Fitting a Helical Minibinder to an HNH Nuclease Domain-Containing Protein

A surface that mixes hydrocarbon with negative charge poses two chemical problems at once. Its nonpolar side chains favor being covered, whereas its carboxylates give up their water reluctantly unless a charged or hydrogen-bonding partner takes its place. The site considered here, on an HNH nuclease domain-containing protein from Enterobacterales, was of this kind, with leucines, isoleucines and phenylalanines lying near aspartates and glutamates on a mostly helical surface.

The target sequence was: MAVVPRLNAPSKKMIWQYWIDNGIQRGLDDTRYDNACDFNVCVCCGRESSKLERAHIIPHSLGGSNDVSNYILLCSKCHRESPDIANETALIEWMNEQPTEMESLLRLIQQEMDKYNKETQMTVNEIFIKEIFSELFKKAGTHGGRYSDATKVYIIREALKKIFIQTI

The starting design, a 75-residue minibinder that met the target with two helices, was: MTFNEFLSIVQEEIKKEVQKEFKKKFKEAKKKIKKAKGKEERKEAKREFRRVKMKSKFKQRKKFVKFLKILRKLL

Modelled complex:
Amino acid sequence: MAVVPRLNAPSKKMIWQYWIDNGIQRGLDDTRYDNACDFNVCVCCGRESSKLERAHIIPHSLGGSNDVSNYILLCSKCHRESPDIANETALIEWMNEQPTEMESLLRLIQQEMDKYNKETQMTVNEIFIKEIFSELFKKAGTHGGRYSDATKVYIIREALKKIFIQTI
Amino acid sequence: MTFNEFLSIVQEEIKKEVQKEFKKKFKEAKKKIKKAKGKEERKEAKREFRRVKMKSKFKQRKKFVKFLKILRKLL
């Protein structure tokens, strides 16, 4: 942390409210705007974090102001990867081109499924999906009307075993 | 069934669960818009409705991302 605090920097809540009110007009696409609407979500990738950073659109070293419009909430990875350019639209245009966390995960999962299908002769049947979900949820308990994370993991594992027959 | 069809079923079940959770908040926000007694009060009530809508969408996405992270670890 810097020894001297940043004077006149807007709070994270002020930055968050600014982008809710102005994000579309400032050039966020629908995905980035949806991310911006949650205080704990990186505008760029959509990752949830309690440690979002107040990123400058135009860095101070390049003449960027302390106005709320010159800040955006990013996770550390996206902040580190963002452009450092004295151009008020560069960061926003760059963000709109990045994959979100969900899109990146889906791509990785598809790659793993492609490998798995090649090796194991998998058959996926909608009837199996409905049967697996119905039967597994009958065996599951809740806390306050919610399934715990551990319960969801078990159901996912059992569903995958029944959907993806492994013959190795 | 394809893997994409499987993911769609999971997303729909998550959507149903979250929409049930938010049903009261949506009803309350719509009620405030209907009862607004002026331009400024109606504008603020519409902002509140939009916030509820966005929180619902985010929670659905958050749950689906959590499911994807678990699925990836199993693969």

All structures and binding effects were computed with a model, and none was measured. Each mutant was made from the running best and compared with it. Substitutions came in pairs, so each outcome belonged to the pair.

The mutant with I9K and M54A was predicted to be affinity-enhancing. In the binder's first helix, Ile9 had rested on target Ile129 and Phe133. Lysine kept the Ile129 contact and added a salt bridge to target Glu126, as befits a hydrocarbon stem with a charged tip. In the second helix, Met54 had touched target Tyr33 and Cys37, whereas the smaller alanine sat against Asp34 and Cys37. Nearby, binder Arg50 gained a salt bridge to target Asp34. Better pairing with the target's acids plausibly helped, and both substitutions were carried forward.

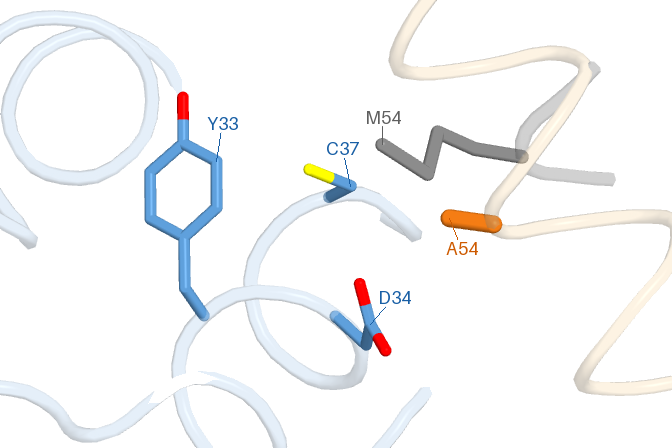
M54A beside target Tyr33, Asp34 and Cys37, with the old side chain in gray, the new one in orange and target residues in blue. The close-ups each come from a single predicted structure, whose polar contacts are dashed; some don't hold up in repeat predictions, and the text doesn't count them.

The binder bearing K57Y and R61Y was modelled to stick to the target far worse than the running best. In the second helix, Lys57 had formed a salt bridge with target Asp34, which tyrosine merely leaned against. Tyr61 kept the arginine's contact with target Met102 but exchanged its hydrogen bond to Asn35 for bonds to the backbone of Glu101 and Met102. Binder Arg50 also abandoned target Asp34 for Asp21. Two bulky, neutral rings apparently suited this acidic region poorly, and the mutant was discarded.

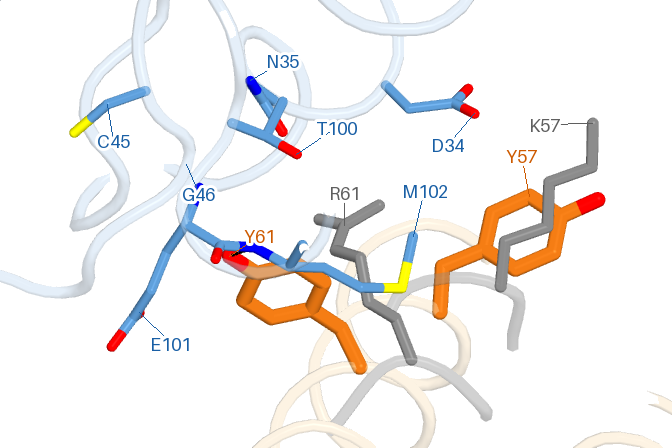
R61Y and K57Y with target Asp34, Asn35, Glu101 and Met102.

The F6L and R47K mutant was expected to be about as able to bind as the running best. Phe6, in the first helix, had lain against target Leu160, while leucine only grazed Ile163. In the second helix, lysine reduced binder Arg47's salt bridge with target Asp21 to a marginal contact. Neither original interaction seemed essential, and the running best was unchanged.

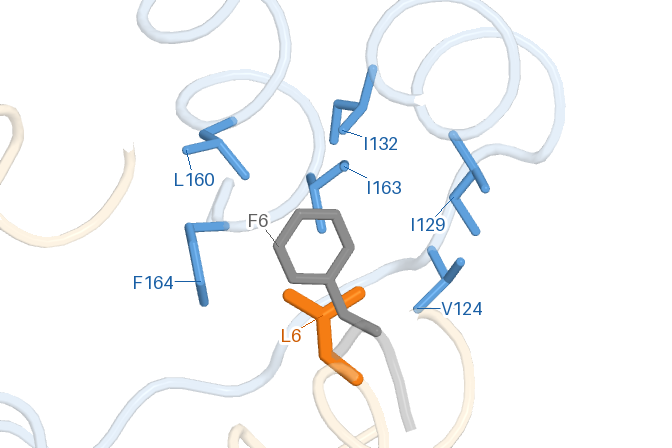
F6L among target Val124, Ile129, Leu160 and Ile163.

With M1F and L74E applied, predicted binding was reduced. The binder's N-terminal residue moved from target Val124 to Lys152 and Ile156. Late in the second helix, Leu74 had touched target Arg157 and Leu160, but glutamate found no lasting partner. A carboxylate near nonpolar surface may have been costly, as may the relocated terminus. Neither substitution was kept.

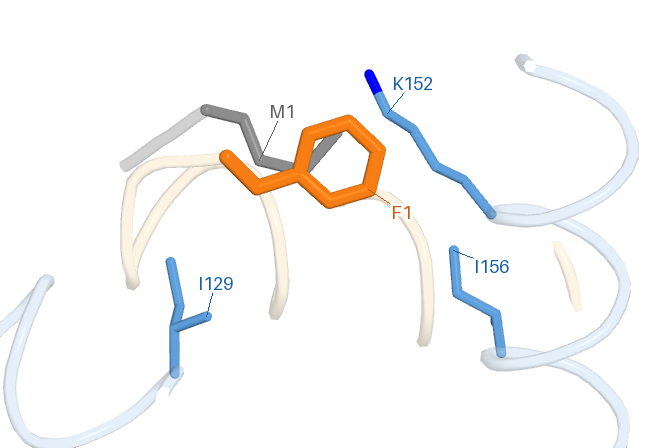
M1F with target Ile129, Lys152 and Ile156, the old binder laid onto the new pose.

For K9I and V65E, computed binding went down sharply. Isoleucine at binder position 9 gave up the salt bridge to target Glu126 without regaining its earlier packing. In the second helix, Val65 had rested on target Glu101 and Met102. Glutamate stayed there and even hydrogen-bonded to the Met102 backbone, but it brought its negative charge close to that of Glu101. Repulsion was a likely contributor, and the pair was rejected.

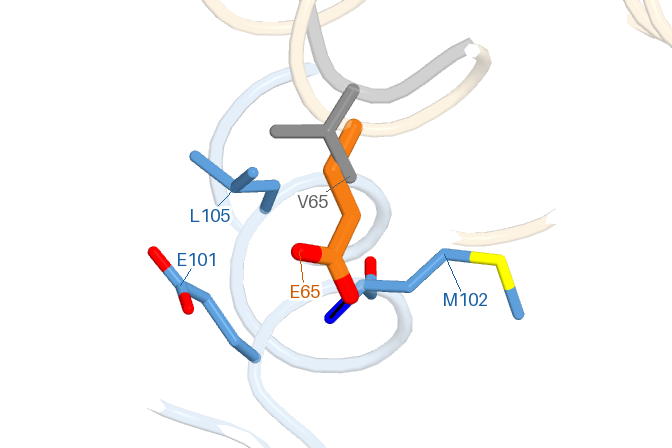
V65E beside target Glu101, Met102 and Leu105.

The mutant with R47S and K69R was predicted to be affinity-lowering. Serine lost binder Arg47's salt bridge to target Asp21, and binder Arg50 lost its bridge to target Asp34. Farther along the second helix, Lys69 had paired with target Glu101 while lying on Leu105. Arginine preserved the pairing but left Leu105 and approached the target's own Arg47. Even a substitution that conserves charge can thus place it near a like charge, which may have added to the cost. The running best stood.

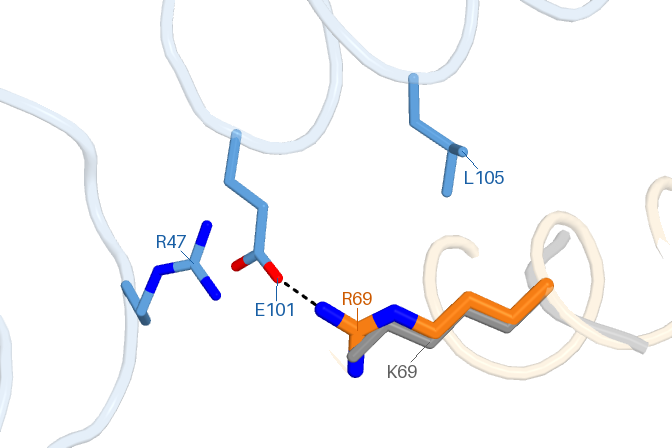
K69R with target Arg47, Glu101 and Leu105.

The binder bearing F67I and L68M was modelled to hold the target less well than the running best. Both second-helix positions kept their target partners, Leu136 for position 67 and Leu105, Leu106 and Ile109 for position 68, and binder Ile70 and Leu74 even gained contacts. The contacts therefore did not explain the decline, although side-chain shape or methionine's flexibility might have mattered. The mutant was set aside.

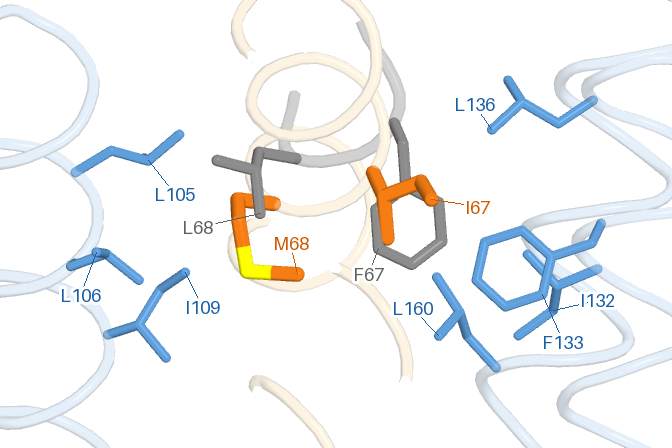
L68M and F67I with target Leu105, Leu106, Ile109 and Leu136.

R47K and L75P were expected to leave the binder roughly as able to bind as before. Lysine again made only slight contact with target Asp21. At the binder's C terminus, proline lost the leucine's contact with target Ile109, and binder Leu71 also left that residue. Proline often disrupts a helix, but in this terminal loop it probably had little to disrupt. The pair was not adopted.

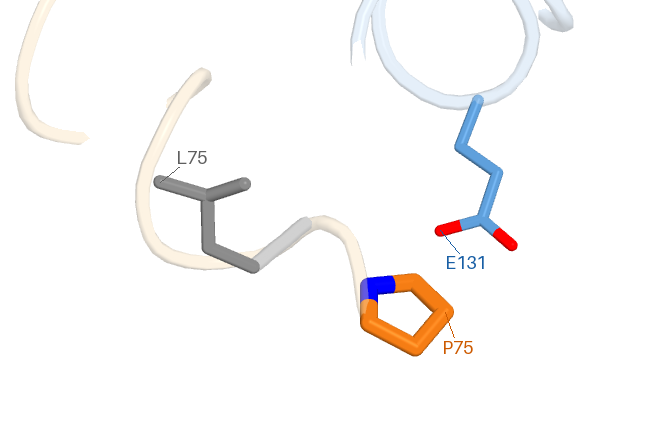
L75P with target Glu131, the old binder laid onto the new pose.

With E13I and V65T applied, predicted binding was enhanced. In the first helix, Glu13 had lain against target Phe133, a poor partner for a carboxylate. Isoleucine instead met target Ile156 and Leu160, and binder Val10 and Phe67 also reached Leu160. Threonine at binder position 65 only brushed target Glu101, Met102 and Leu105, but unlike the earlier glutamate it carried no charge. A better nonpolar match at position 13 was the likelier explanation, and the gain came despite loss of the salt bridge from binder Lys57 to target Asp34. This mutant became the running best.

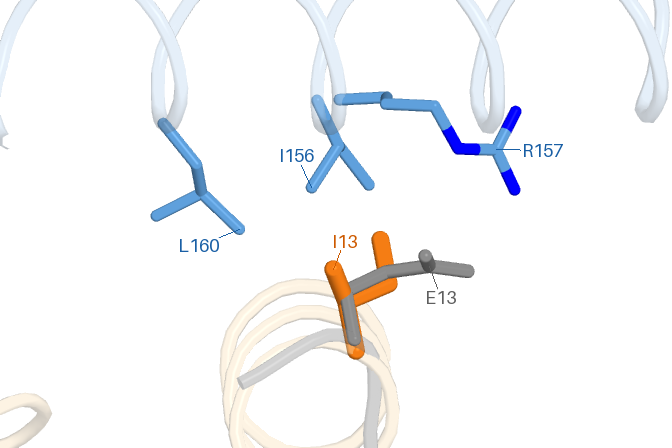
E13I with target Ile156, Arg157 and Leu160, the old binder laid onto the new pose.

For I14F and R61L, computed binding fell steeply. Ile14, in the first helix, had made light contact with target Leu160, and binder Arg61 had hydrogen-bonded to target Asn35 while resting on Met102. The mutant could not be placed reliably on the target, so its contacts were unknown. Leucine's side chain cannot supply that hydrogen bond, and phenylalanine may have been too large, but neither cause was isolated. Both substitutions were dropped.

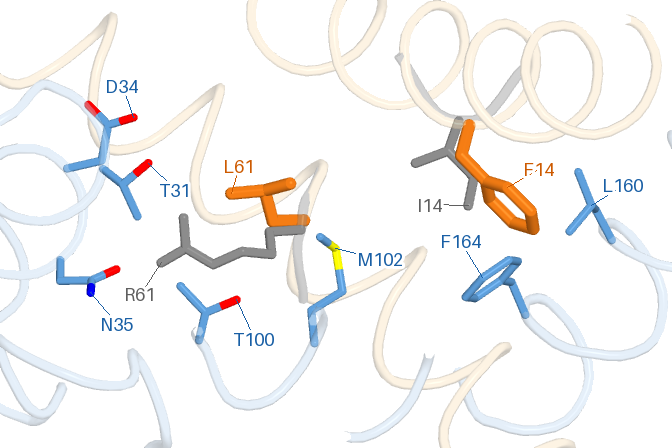
R61L and I14F with target Asn35, Met102, Leu160 and Phe164, the mutant laid onto the earlier design's pose.

The mutant with F58L and R72L was predicted to have higher affinity. Phe58, in the second helix, had touched target Val41, and leucine reached both Val41 and Asp38. Binder Arg72 had lain on target Ile109 without forming a salt bridge, and leucine covered Leu108 as well, plausibly a better match for that nonpolar patch. The whole binder also shifted, bringing its Met1 and Phe6 onto target Val124 and drawing its first helix off Ile156, so the benefit may have been spread across the interface. Both substitutions were carried forward.

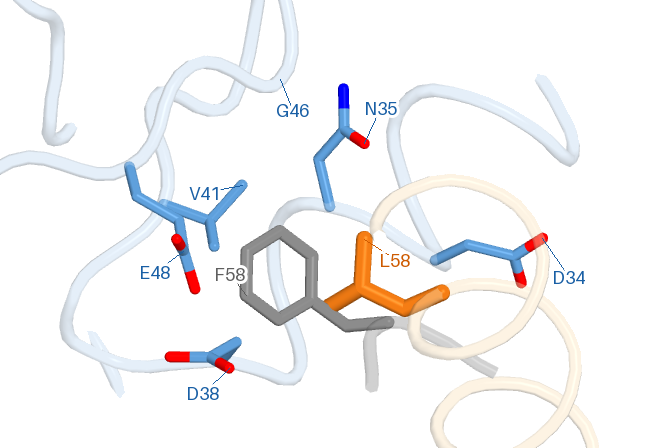
F58L among target Asp34, Asp38, Val41 and Glu48.

The binder bearing M1I and I70W was modelled to stick about as well as the running best. The N-terminal Met1 had touched target Val124, and Ile70 in the second helix had touched target Val153 and Arg157. Neither replacement held a steady contact, and the first helix lost some packing too. The contacts did not explain why this cost so little. The running best was retained.

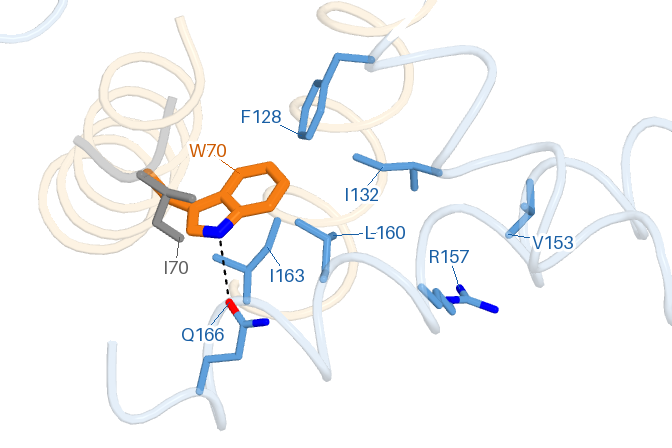
I70W with target Phe128, Ile132, Val153, Arg157 and Leu160.

F6L and R51Y were expected to leave the ability to bind about the same. Binder Phe6 had nestled among target Val124, Ile129, Leu160 and Ile163, whereas leucine met Ile156 in a shifted pose. In the second helix, Tyr51 kept the arginine's contact with target Ile20 and added Cys37. Binder Lys9 lost its salt bridge to target Glu126, but new contacts, including binder Phe3 on target Phe128, perhaps compensated. The pair was not kept.

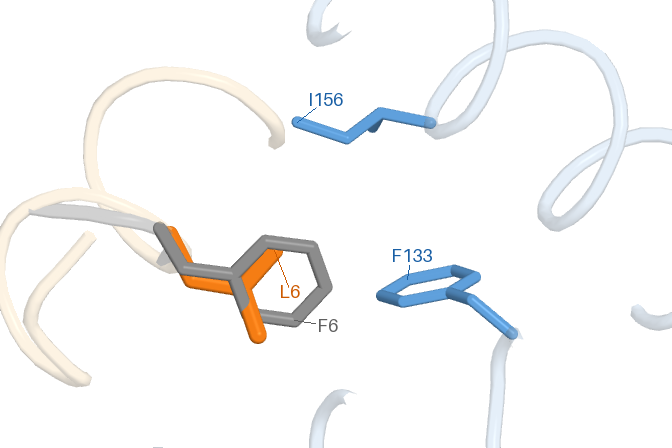
F6L with target Phe133 and Ile156, the old binder laid onto the new pose.

With F3L and E28D applied, predicted binding was maintained. Leucine covered target Ile109 and Met113 as binder Phe3 had, suggesting that an aromatic ring was unnecessary there. Position 28, also in the first helix, made no lasting target contact with either acid. The running best stayed as it was.

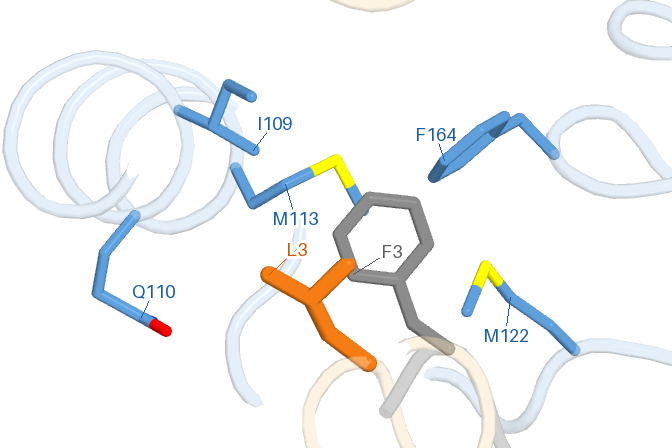
F3L beside target Ile109, Met113 and Phe164.

For E17V and L74M, computed binding stayed about level. Valine lost the contact of first-helix Glu17 with target Phe137, and methionine lost that of binder Leu74 with target Leu160. The salt bridge from binder Lys9 also disappeared. Since methionine and glutamate at position 74 both lacked contacts, the earlier decline with M1F and L74E probably involved more than lost packing there. Neither substitution was adopted.

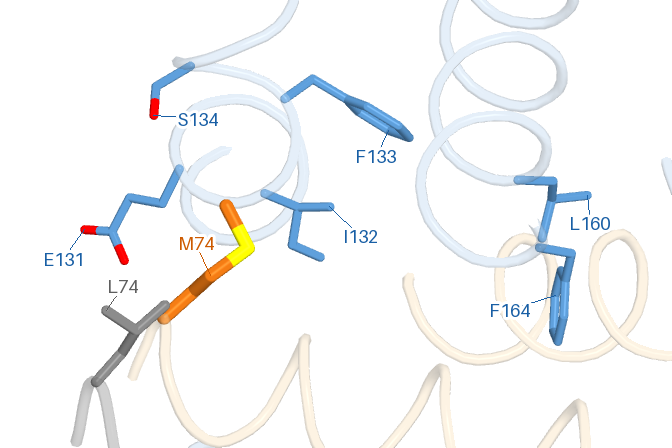
L74M with target Ile132, Phe133, Leu160 and Phe164.

The best design overall carried I9K, E13I, M54A, F58L, V65T and R72L. It was predicted to bind far better than the starting design, and its interface was modelled with confidence.

Its sequence was: MTFNEFLSKVQEIIKKEVQKEFKKKFKEAKKKIKKAKGKEERKEAKREFRRVKAKSKLKQRKKFTKFLKILLKLL

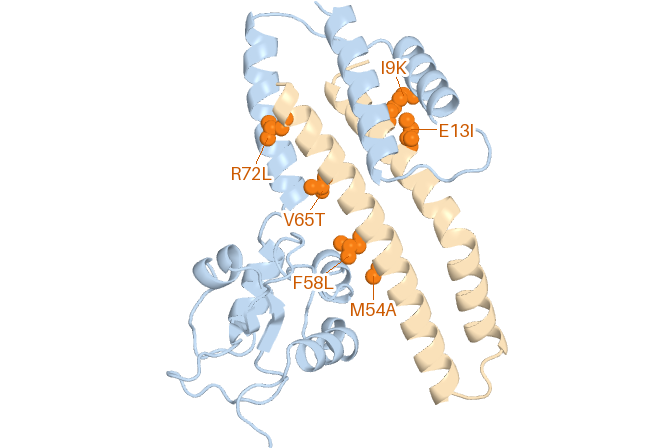
The whole final complex, with the target in pale blue, the binder in pale orange and side chains that differ from the start as orange spheres.

The predictions favored a binder that covered the target's hydrophobic helices with nonpolar side chains. Binder Phe3, Phe64, Leu68, Leu71 and Leu72 lined the target stretch from Met102 to Met113. Binder Phe6 and Phe67 met target Leu160, while Val10 and Ile13 finally rested on target Phe133. Leucine was tolerated at binder positions 3 and 6, and compact Ala54 and Leu58 suited the surface around target Cys37 and Val41.

Around this packing, the predictions favored positive side chains facing the target's acids: binder Arg50 at Asp30 and Asp34, Lys62 at Asp38 and Glu48, Lys66 at Asp149, and Lys69 at Glu101. Positions 50, 62 and 66 were never substituted, so their roles were inferred from contacts, while the salt bridges of Lys9 and Lys57 appeared dispensable. Binder Arg61, hydrogen-bonded to target Asn35, seemed especially worth keeping, since both mutants lacking it fared far worse. Within the limits of paired substitutions, the predictions favored a small, neutral residue at binder position 65, and argued against acids at 65 or 74 and against assuming that similar side chains could stand in for Phe67, Leu68 and Lys69.